Designing a minibinder against a plasmid stabilization protein

The target is a plasmid stabilization protein from Pseudomonadota.

Target sequence: MDLYFSPVAQLELDEAFAYLEDEETGLGYRFTADVDEALRRIQIYPQAWHPLGCNLRRCHLKHFRYGVIYRIHGGHAEVIAIAHDSRRLGYWRDRLDAK

Starting binder sequence: NKFEMSEEHLEQLKALARKFIKEAKTPKAKETFELLLALVEKAEAADASAHFRLYLRIRAFAKYLFRKAGEEKDKEQAKEFLELLERVLEEARQ

All structures and outcomes here are computed predictions about the interface, and none has been checked by experiment.

Problem. With the starting binder as the reference, what follows from alanine in place of its Arg67, in helix 3?

Solution. The swap is predicted to be harmless but no improvement, so the reference stands. Arg67 only grazes target Asp14 and Ala18, and alanine makes no lasting contact, so there seems little to lose.

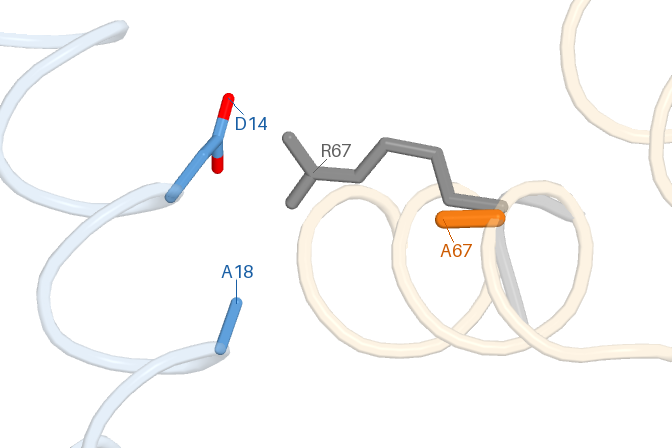
Alanine in place of binder Arg67 near target Asp14 and Ala18, with the old side chain gray, the new orange and target residues blue. In every panel, a dashed line is a polar contact in that particular model; the description keeps to bonds found in a majority of the models.

Problem. How does the binder fare with proline in place of Lys2, in its opening loop?

Solution. This mutant is superior by the score and becomes the reference. Both residues merely brush target Asp2, but contacts shift elsewhere. Binder Arg67 gains a salt bridge to target Asp22, and binder Arg93 hydrogen-bonds to the backbone of target Leu3 and rests against Tyr4, while binder Leu35 leaves target Tyr29. Proline may act indirectly by stiffening the loop.

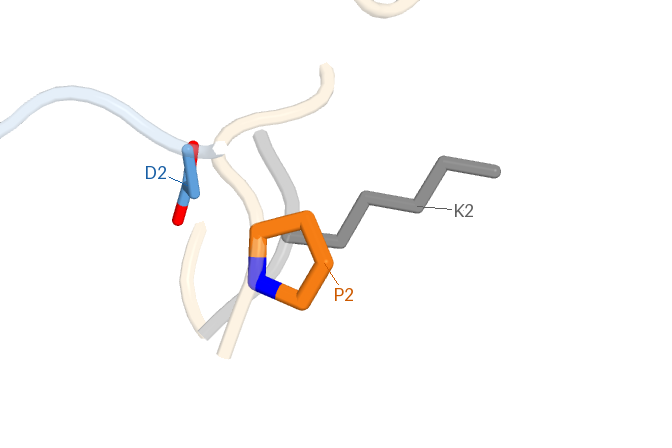
Proline in place of binder Lys2, near target Asp2.

Problem. What does asparagine in place of Arg53 do in the binder's helix 3?

Solution. The predicted effect is strongly negative. Arginine lies against target Leu3, Asp36, Leu39 and Arg40, forms a salt bridge with Asp36, and hydrogen-bonds to that residue's backbone and to Gln43. Asparagine keeps only the Leu39 contact, presumably lacking the reach and charge for the rest.

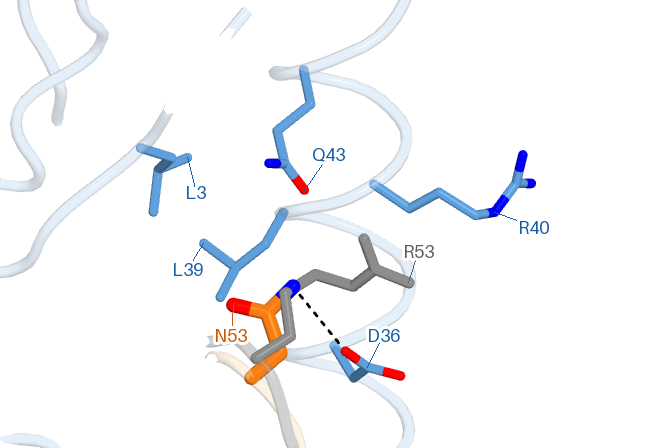
Asparagine in place of binder Arg53, with target Leu3, Asp36, Leu39, Arg40 and Gln43.

Problem. What about leucine in place of Phe3, in the binder's opening loop?

Solution. The mutant is predicted to bind more weakly. Phe3 hardly meets target Asp2, and leucine has no steady partner, so direct contacts explain little. The cost may lie elsewhere, as binder Phe52, Leu56 and Arg67 lose target Tyr4, Leu13 and Asp22, respectively.

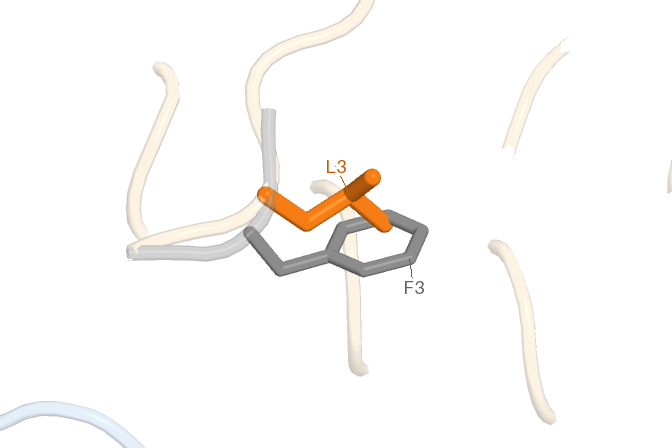
Leucine in place of binder Phe3, with no target residue near enough to draw.

Problem. Suppose the binder's helix 3 takes glutamine in place of Arg53 and tyrosine in place of Arg57. What results?

Solution. A much weaker binder is expected. Glutamine still reaches target Asp36, Leu39 and Gln43 but cannot form the salt bridge. Tyrosine trades a hydrogen bond to target Thr32 for one to the Asp36 backbone. Removing two positive charges beside this aspartate is a plausible cause, though neither swap is isolated.

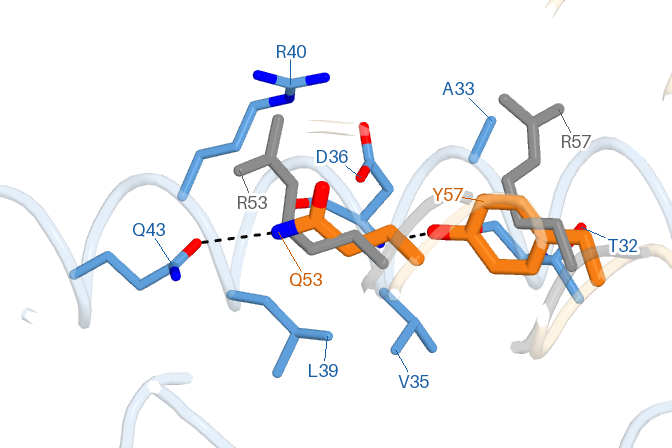
Glutamine and tyrosine in place of binder Arg53 and Arg57, with target Thr32, Asp36, Leu39 and Gln43.

Problem. What happens with asparagine in place of the binder's loop residue Pro2?

Solution. The mutant is far inferior by the score. Locally, only a faint touch on target Asp2 disappears, but binder Ser49 loses its backbone hydrogen bond to target Gln43, and packing against target Tyr4 and Leu13 is reduced. This fits an indirect, shaping role for proline.

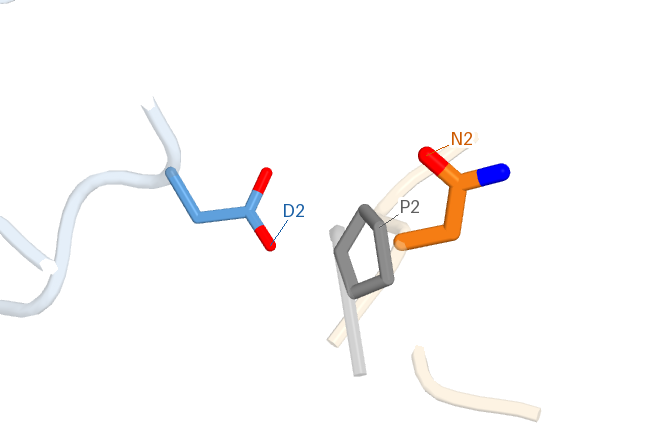
Asparagine in place of binder Pro2, near target Asp2.

Problem. How does tyrosine in place of Phe52, in the binder's helix 3, compare with the reference?

Solution. It is predicted to be harmful. The ring still covers target strand residues Leu3, Tyr4 and Phe5, and it adds a hydrogen bond to the Phe5 backbone. However, binder Arg53 and Arg93 lose contacts on the same strand, suggesting that the hydroxyl is accommodated at their expense.

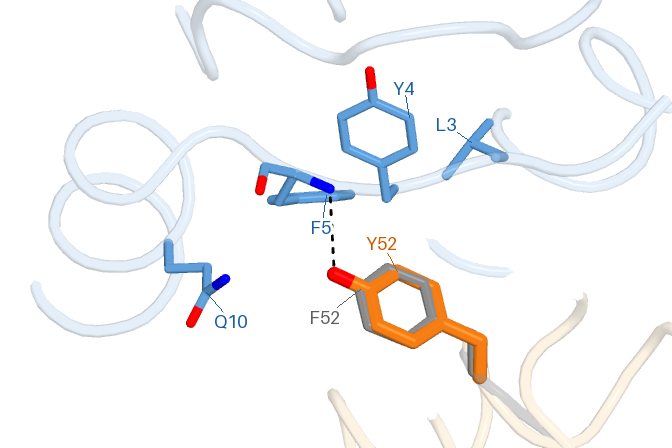
Tyrosine in place of binder Phe52, with target Leu3, Tyr4, Phe5 and Gln10.

Problem. What is the effect of methionine in place of Tyr64, in the binder's helix 3?

Solution. Binding is predicted to be far weaker. Tyrosine spans target Phe17, Ala18, Glu21 and Asp22 and hydrogen-bonds to Asp22. Methionine offers neither ring nor hydroxyl, which may be why the mutant cannot be placed reliably on the target.

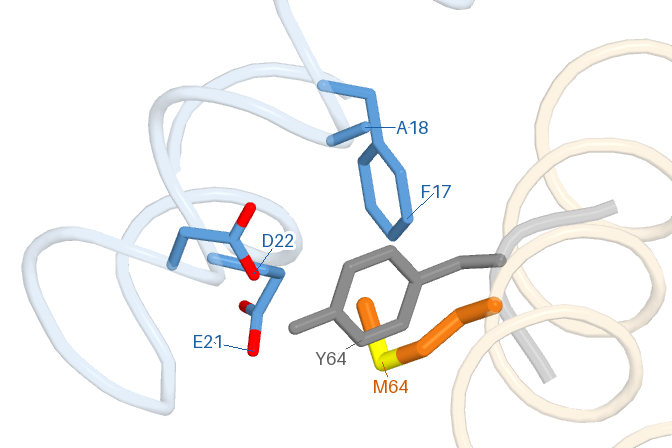
Methionine in place of binder Tyr64, with target Phe17, Ala18, Glu21 and Asp22.

Problem. What if the same binder helix carries glutamate in place of Lys63 and lysine in place of Tyr64?

Solution. The pair is predicted to be very harmful. No trustworthy bound arrangement emerges, so the new contacts are unknown. The tyrosine ring is gone, and an acid replaces the lysine that paired with target Asp14. Either could matter.

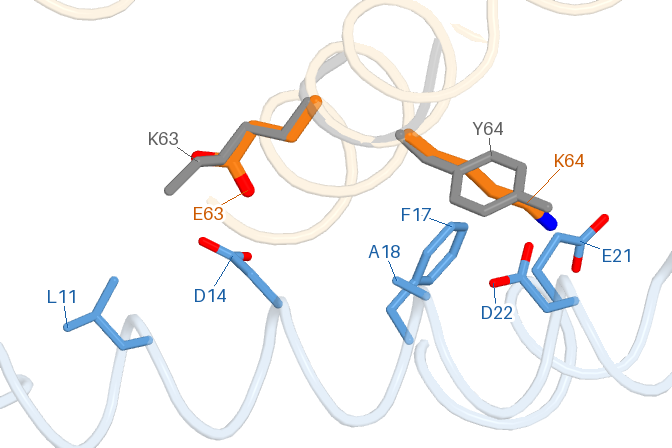
Glutamate and lysine in place of binder Lys63 and Tyr64, overlaid on the reference pose near target Asp14, Phe17 and Asp22.

Problem. How does the binder respond to phenylalanine in place of Arg67 in helix 3, with isoleucine in place of Arg93 in its closing loop?

Solution. The predicted effect is large and negative. Neither hydrophobic residue finds a steady partner. Salt bridges to target Asp22 and Asp2 vanish, along with the hold of binder Arg93 on target Leu3 and Tyr4. Binder position 67 tolerates alanine in the starting design, but it has no salt bridge there, so blame cannot be assigned to position 93 alone.

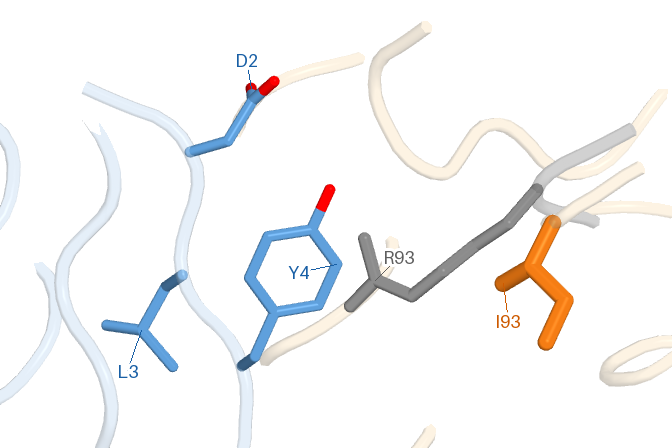
Isoleucine in place of binder Arg93, with target Asp2, Leu3 and Tyr4.

Problem. What comes of lysine in place of Arg59 and asparagine in place of Ala60, both in the binder's helix 3?

Solution. This mutant is expected to be a far weaker binder. Arginine hydrogen-bonds to target Gln10 and pairs with Asp14, whereas lysine only skims Gln10. Asparagine, like alanine, meets target Phe17, but it brings a polar amide to a hydrophobic ring. This mutant alone cannot separate the two effects.

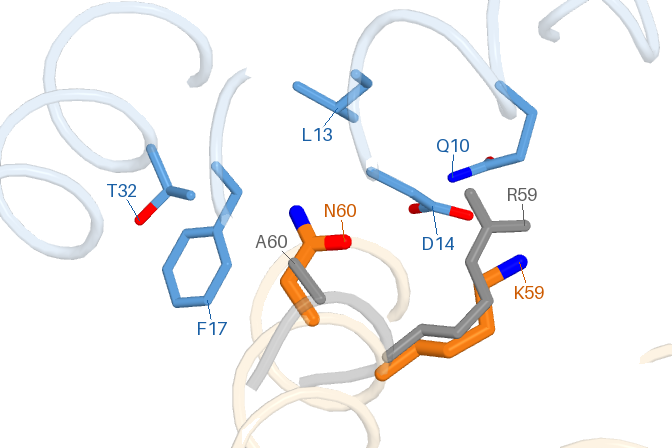
Lysine and asparagine in place of binder Arg59 and Ala60, with target Gln10, Asp14 and Phe17.

Problem. Consider serine in place of Asn1 at the binder's tip, with alanine in place of Arg53. How does it rank?

Solution. It is inferior by the score. Serine preserves the backbone hydrogen bond to target Tyr4, while alanine gives up arginine's network around target Asp36 and Leu39, making it the likelier cause. The contacts do not clearly explain why the drop is smaller than with asparagine at this position.

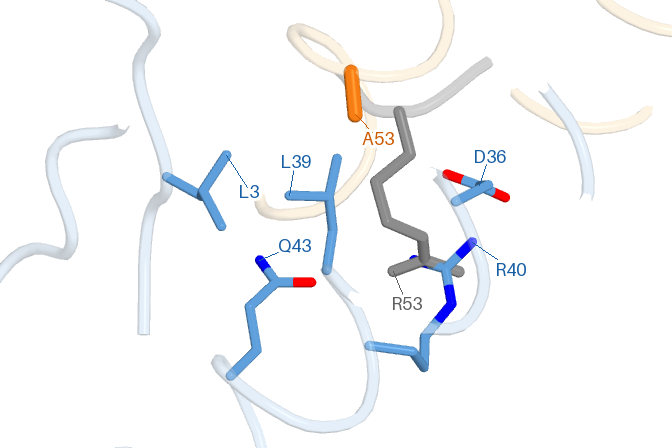
Alanine in place of binder Arg53, with target Leu3, Asp36, Leu39, Arg40 and Gln43.

Problem. What does glycine in place of Leu56 do in the binder's helix 3?

Solution. The mutant is predicted to bind much more weakly. Leucine nestles against target Phe5 and Leu13, while glycine scarcely reaches Gln10 and Leu13. The swap probably leaves a hydrophobic gap and may also loosen the helix.

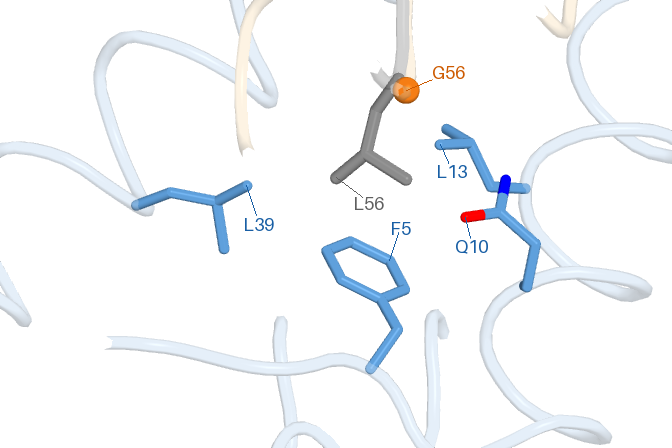
Glycine in place of binder Leu56, with target Phe5, Gln10, Leu13 and Leu39.

Problem. How does leucine in place of the binder's Phe52 fare?

Solution. Its predicted effect is negative. Leucine retains target Leu3 and Tyr4 but misses Phe5, and binder Arg53 and Arg93 again lose strand contacts. Hydrophobicity alone seems insufficient without phenylalanine's size and shape.

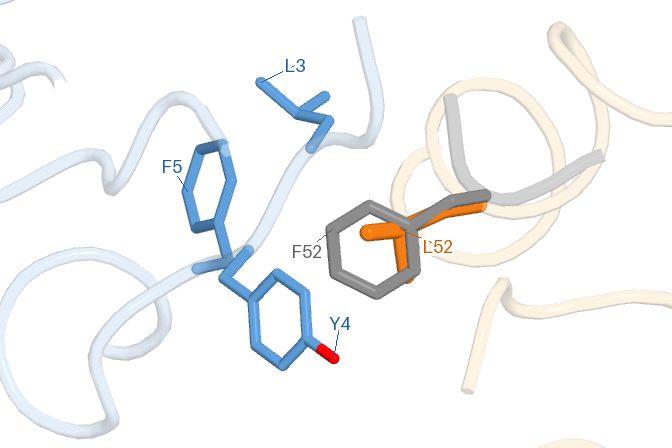
Leucine in place of binder Phe52, with target Leu3, Tyr4 and Phe5.

Problem. What if the binder has glutamate in place of Phe52 and methionine in place of Arg57?

Solution. By the score, the result is greatly inferior. Of the three target strand residues, glutamate touches only Tyr4. Methionine lies along target Thr32, Val35 and Asp36 without arginine's hydrogen bond to Thr32. A charge on the hydrophobic patch is probably costly, but both swaps may contribute.

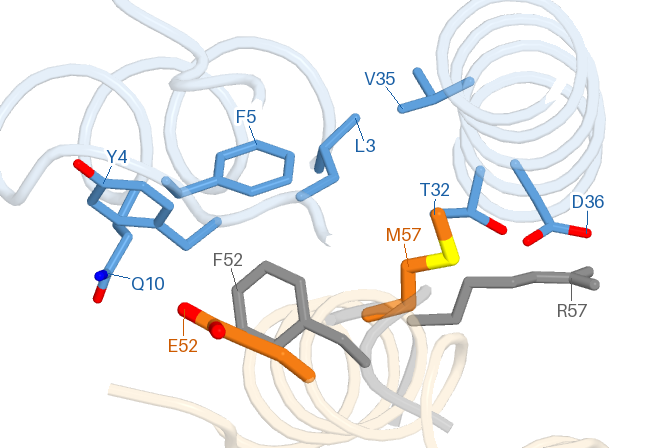
Glutamate and methionine in place of binder Phe52 and Arg57, with target Leu3, Tyr4, Phe5, Thr32 and Asp36.

Problem. What does lysine in place of the binder's Tyr64 do by itself?

Solution. It is predicted to be highly harmful, even with binder Lys63 intact. As with methionine, the complex cannot be modelled with confidence. Both results suggest that a flexible chain cannot replace tyrosine's packing around target Phe17 and its hydrogen bond to Asp22.

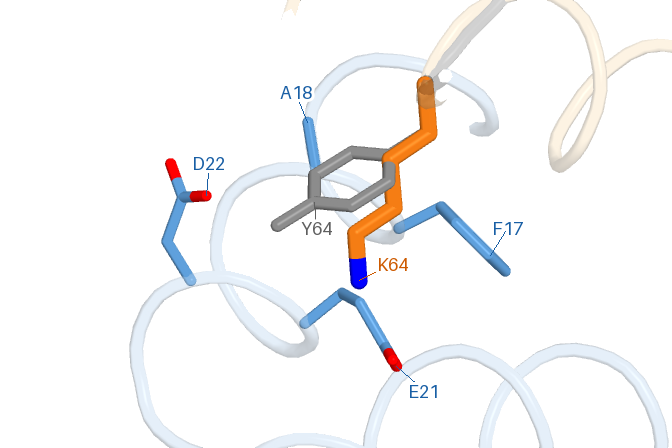
Lysine in place of binder Tyr64, overlaid on the reference pose near target Phe17, Ala18, Glu21 and Asp22.

Problem. What follows from phenylalanine in place of Leu35 in the binder's helix 2, with isoleucine in place of Phe61 in helix 3?

Solution. The mutant is predicted to bind more tightly, and both swaps join Pro2 in the reference. Phe35 rests against target Tyr29, which Leu35 does not steadily reach, while binder Ile61 keeps phenylalanine's contacts with target Phe17 and Tyr29. Binder Arg67 also moves its salt bridge from target Asp22 to Glu15. Relocating the ring may improve the fit, though neither swap can be credited alone.

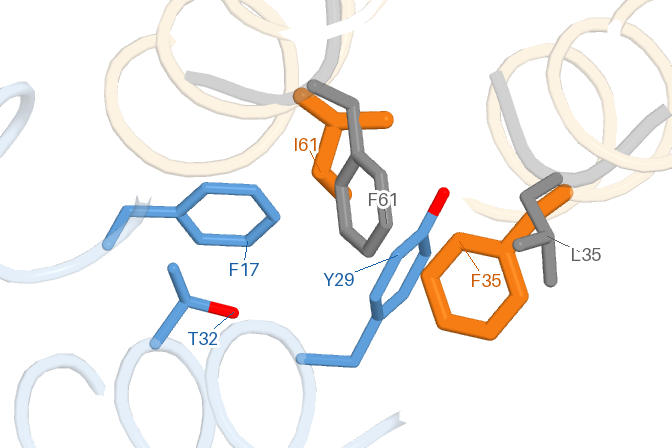
Phenylalanine and isoleucine in place of binder Leu35 and Phe61, with target Phe17, Tyr29 and Thr32.

Problem. How does valine in place of the binder's Ala60 compare with this reference?

Solution. The predicted effect is neutral, and alanine stays. Valine keeps target Phe17 and adds contact with Asp14, but binder Arg59 and Arg67 lose their salt bridges to target Asp14 and Glu15. Gains and losses may cancel.

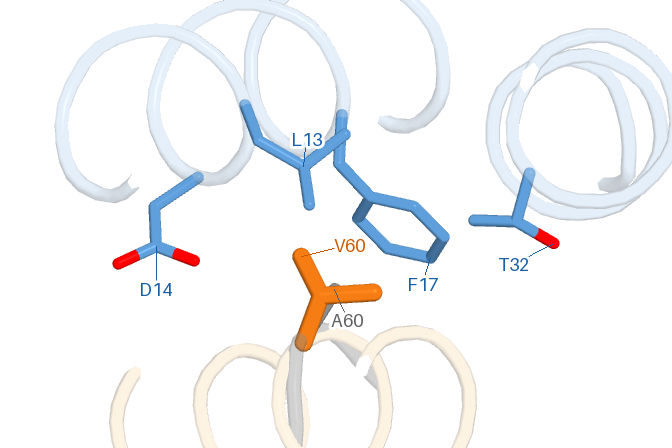
Valine in place of binder Ala60, with target Leu13, Asp14, Phe17 and Thr32.

Problem. What happens with only lysine in place of the binder's Arg59?

Solution. The mutant is about level by the score, so the reference is unchanged. Lysine keeps the hydrogen bond to target Gln10 and loses the salt bridge to Asp14, which therefore seems dispensable. This points to binder Asn60 as the trouble in the earlier pair, although the reference has since changed.

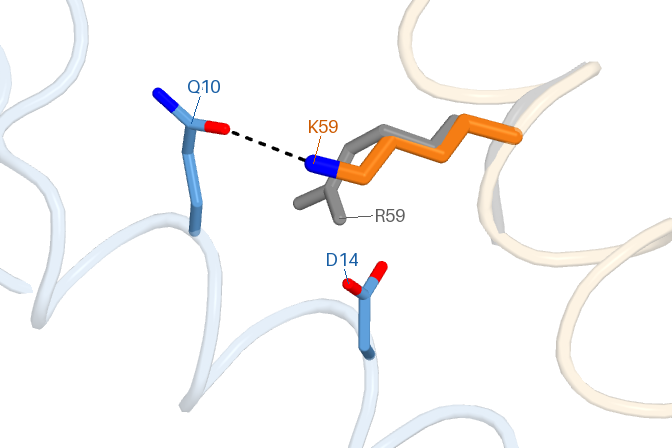
Lysine in place of binder Arg59, with target Gln10 and Asp14.

The best design overall has proline in place of Lys2, phenylalanine in place of Leu35 and isoleucine in place of Phe61. It is far superior to the start by the score, and its interface is predicted with confidence.

Final binder sequence: NPFEMSEEHLEQLKALARKFIKEAKTPKAKETFEFLLALVEKAEAADASAHFRLYLRIRAIAKYLFRKAGEEKDKEQAKEFLELLERVLEEARQ

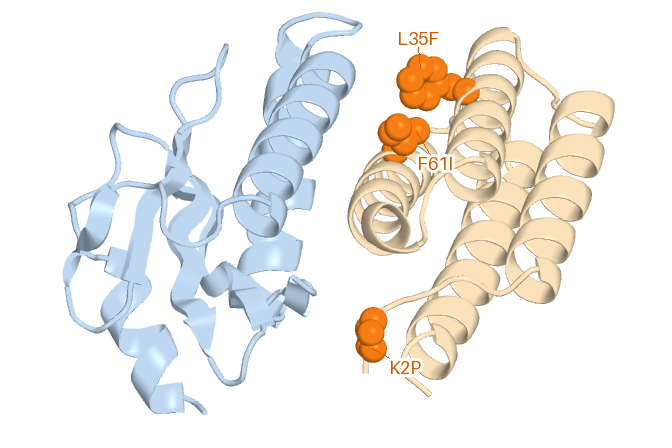
The final complex, with the target pale blue, the binder pale orange and side chains that differ from the start as orange spheres.

Against this target, the predictions favor an interface carried by the binder's helix 3. They prefer phenylalanine at 52 over target Leu3, Tyr4 and Phe5, with a hydrophobic leucine at 56 beside it. They also prefer a long, positive arginine at 53 for target Asp36 and Gln43, and tyrosine at 64 for target Phe17 and Asp22. The binder's Phe35 and Ile61 are favored as a pair around target Tyr29, as is a binder loop with Pro2 and Phe3. Binder position 59 accepts arginine or lysine, and 60 accepts small nonpolar alanine or valine.

The predictions disfavor shortening binder Arg53, stripping Leu56 to glycine, removing the ring at 52 or 64, adding a hydroxyl at 52 and, probably, placing a polar amide at 60. Binder Arg57, Lys63 and Arg93, which face target Thr32, Asp14 and Asp2, also look worth keeping, though that evidence comes only from paired swaps.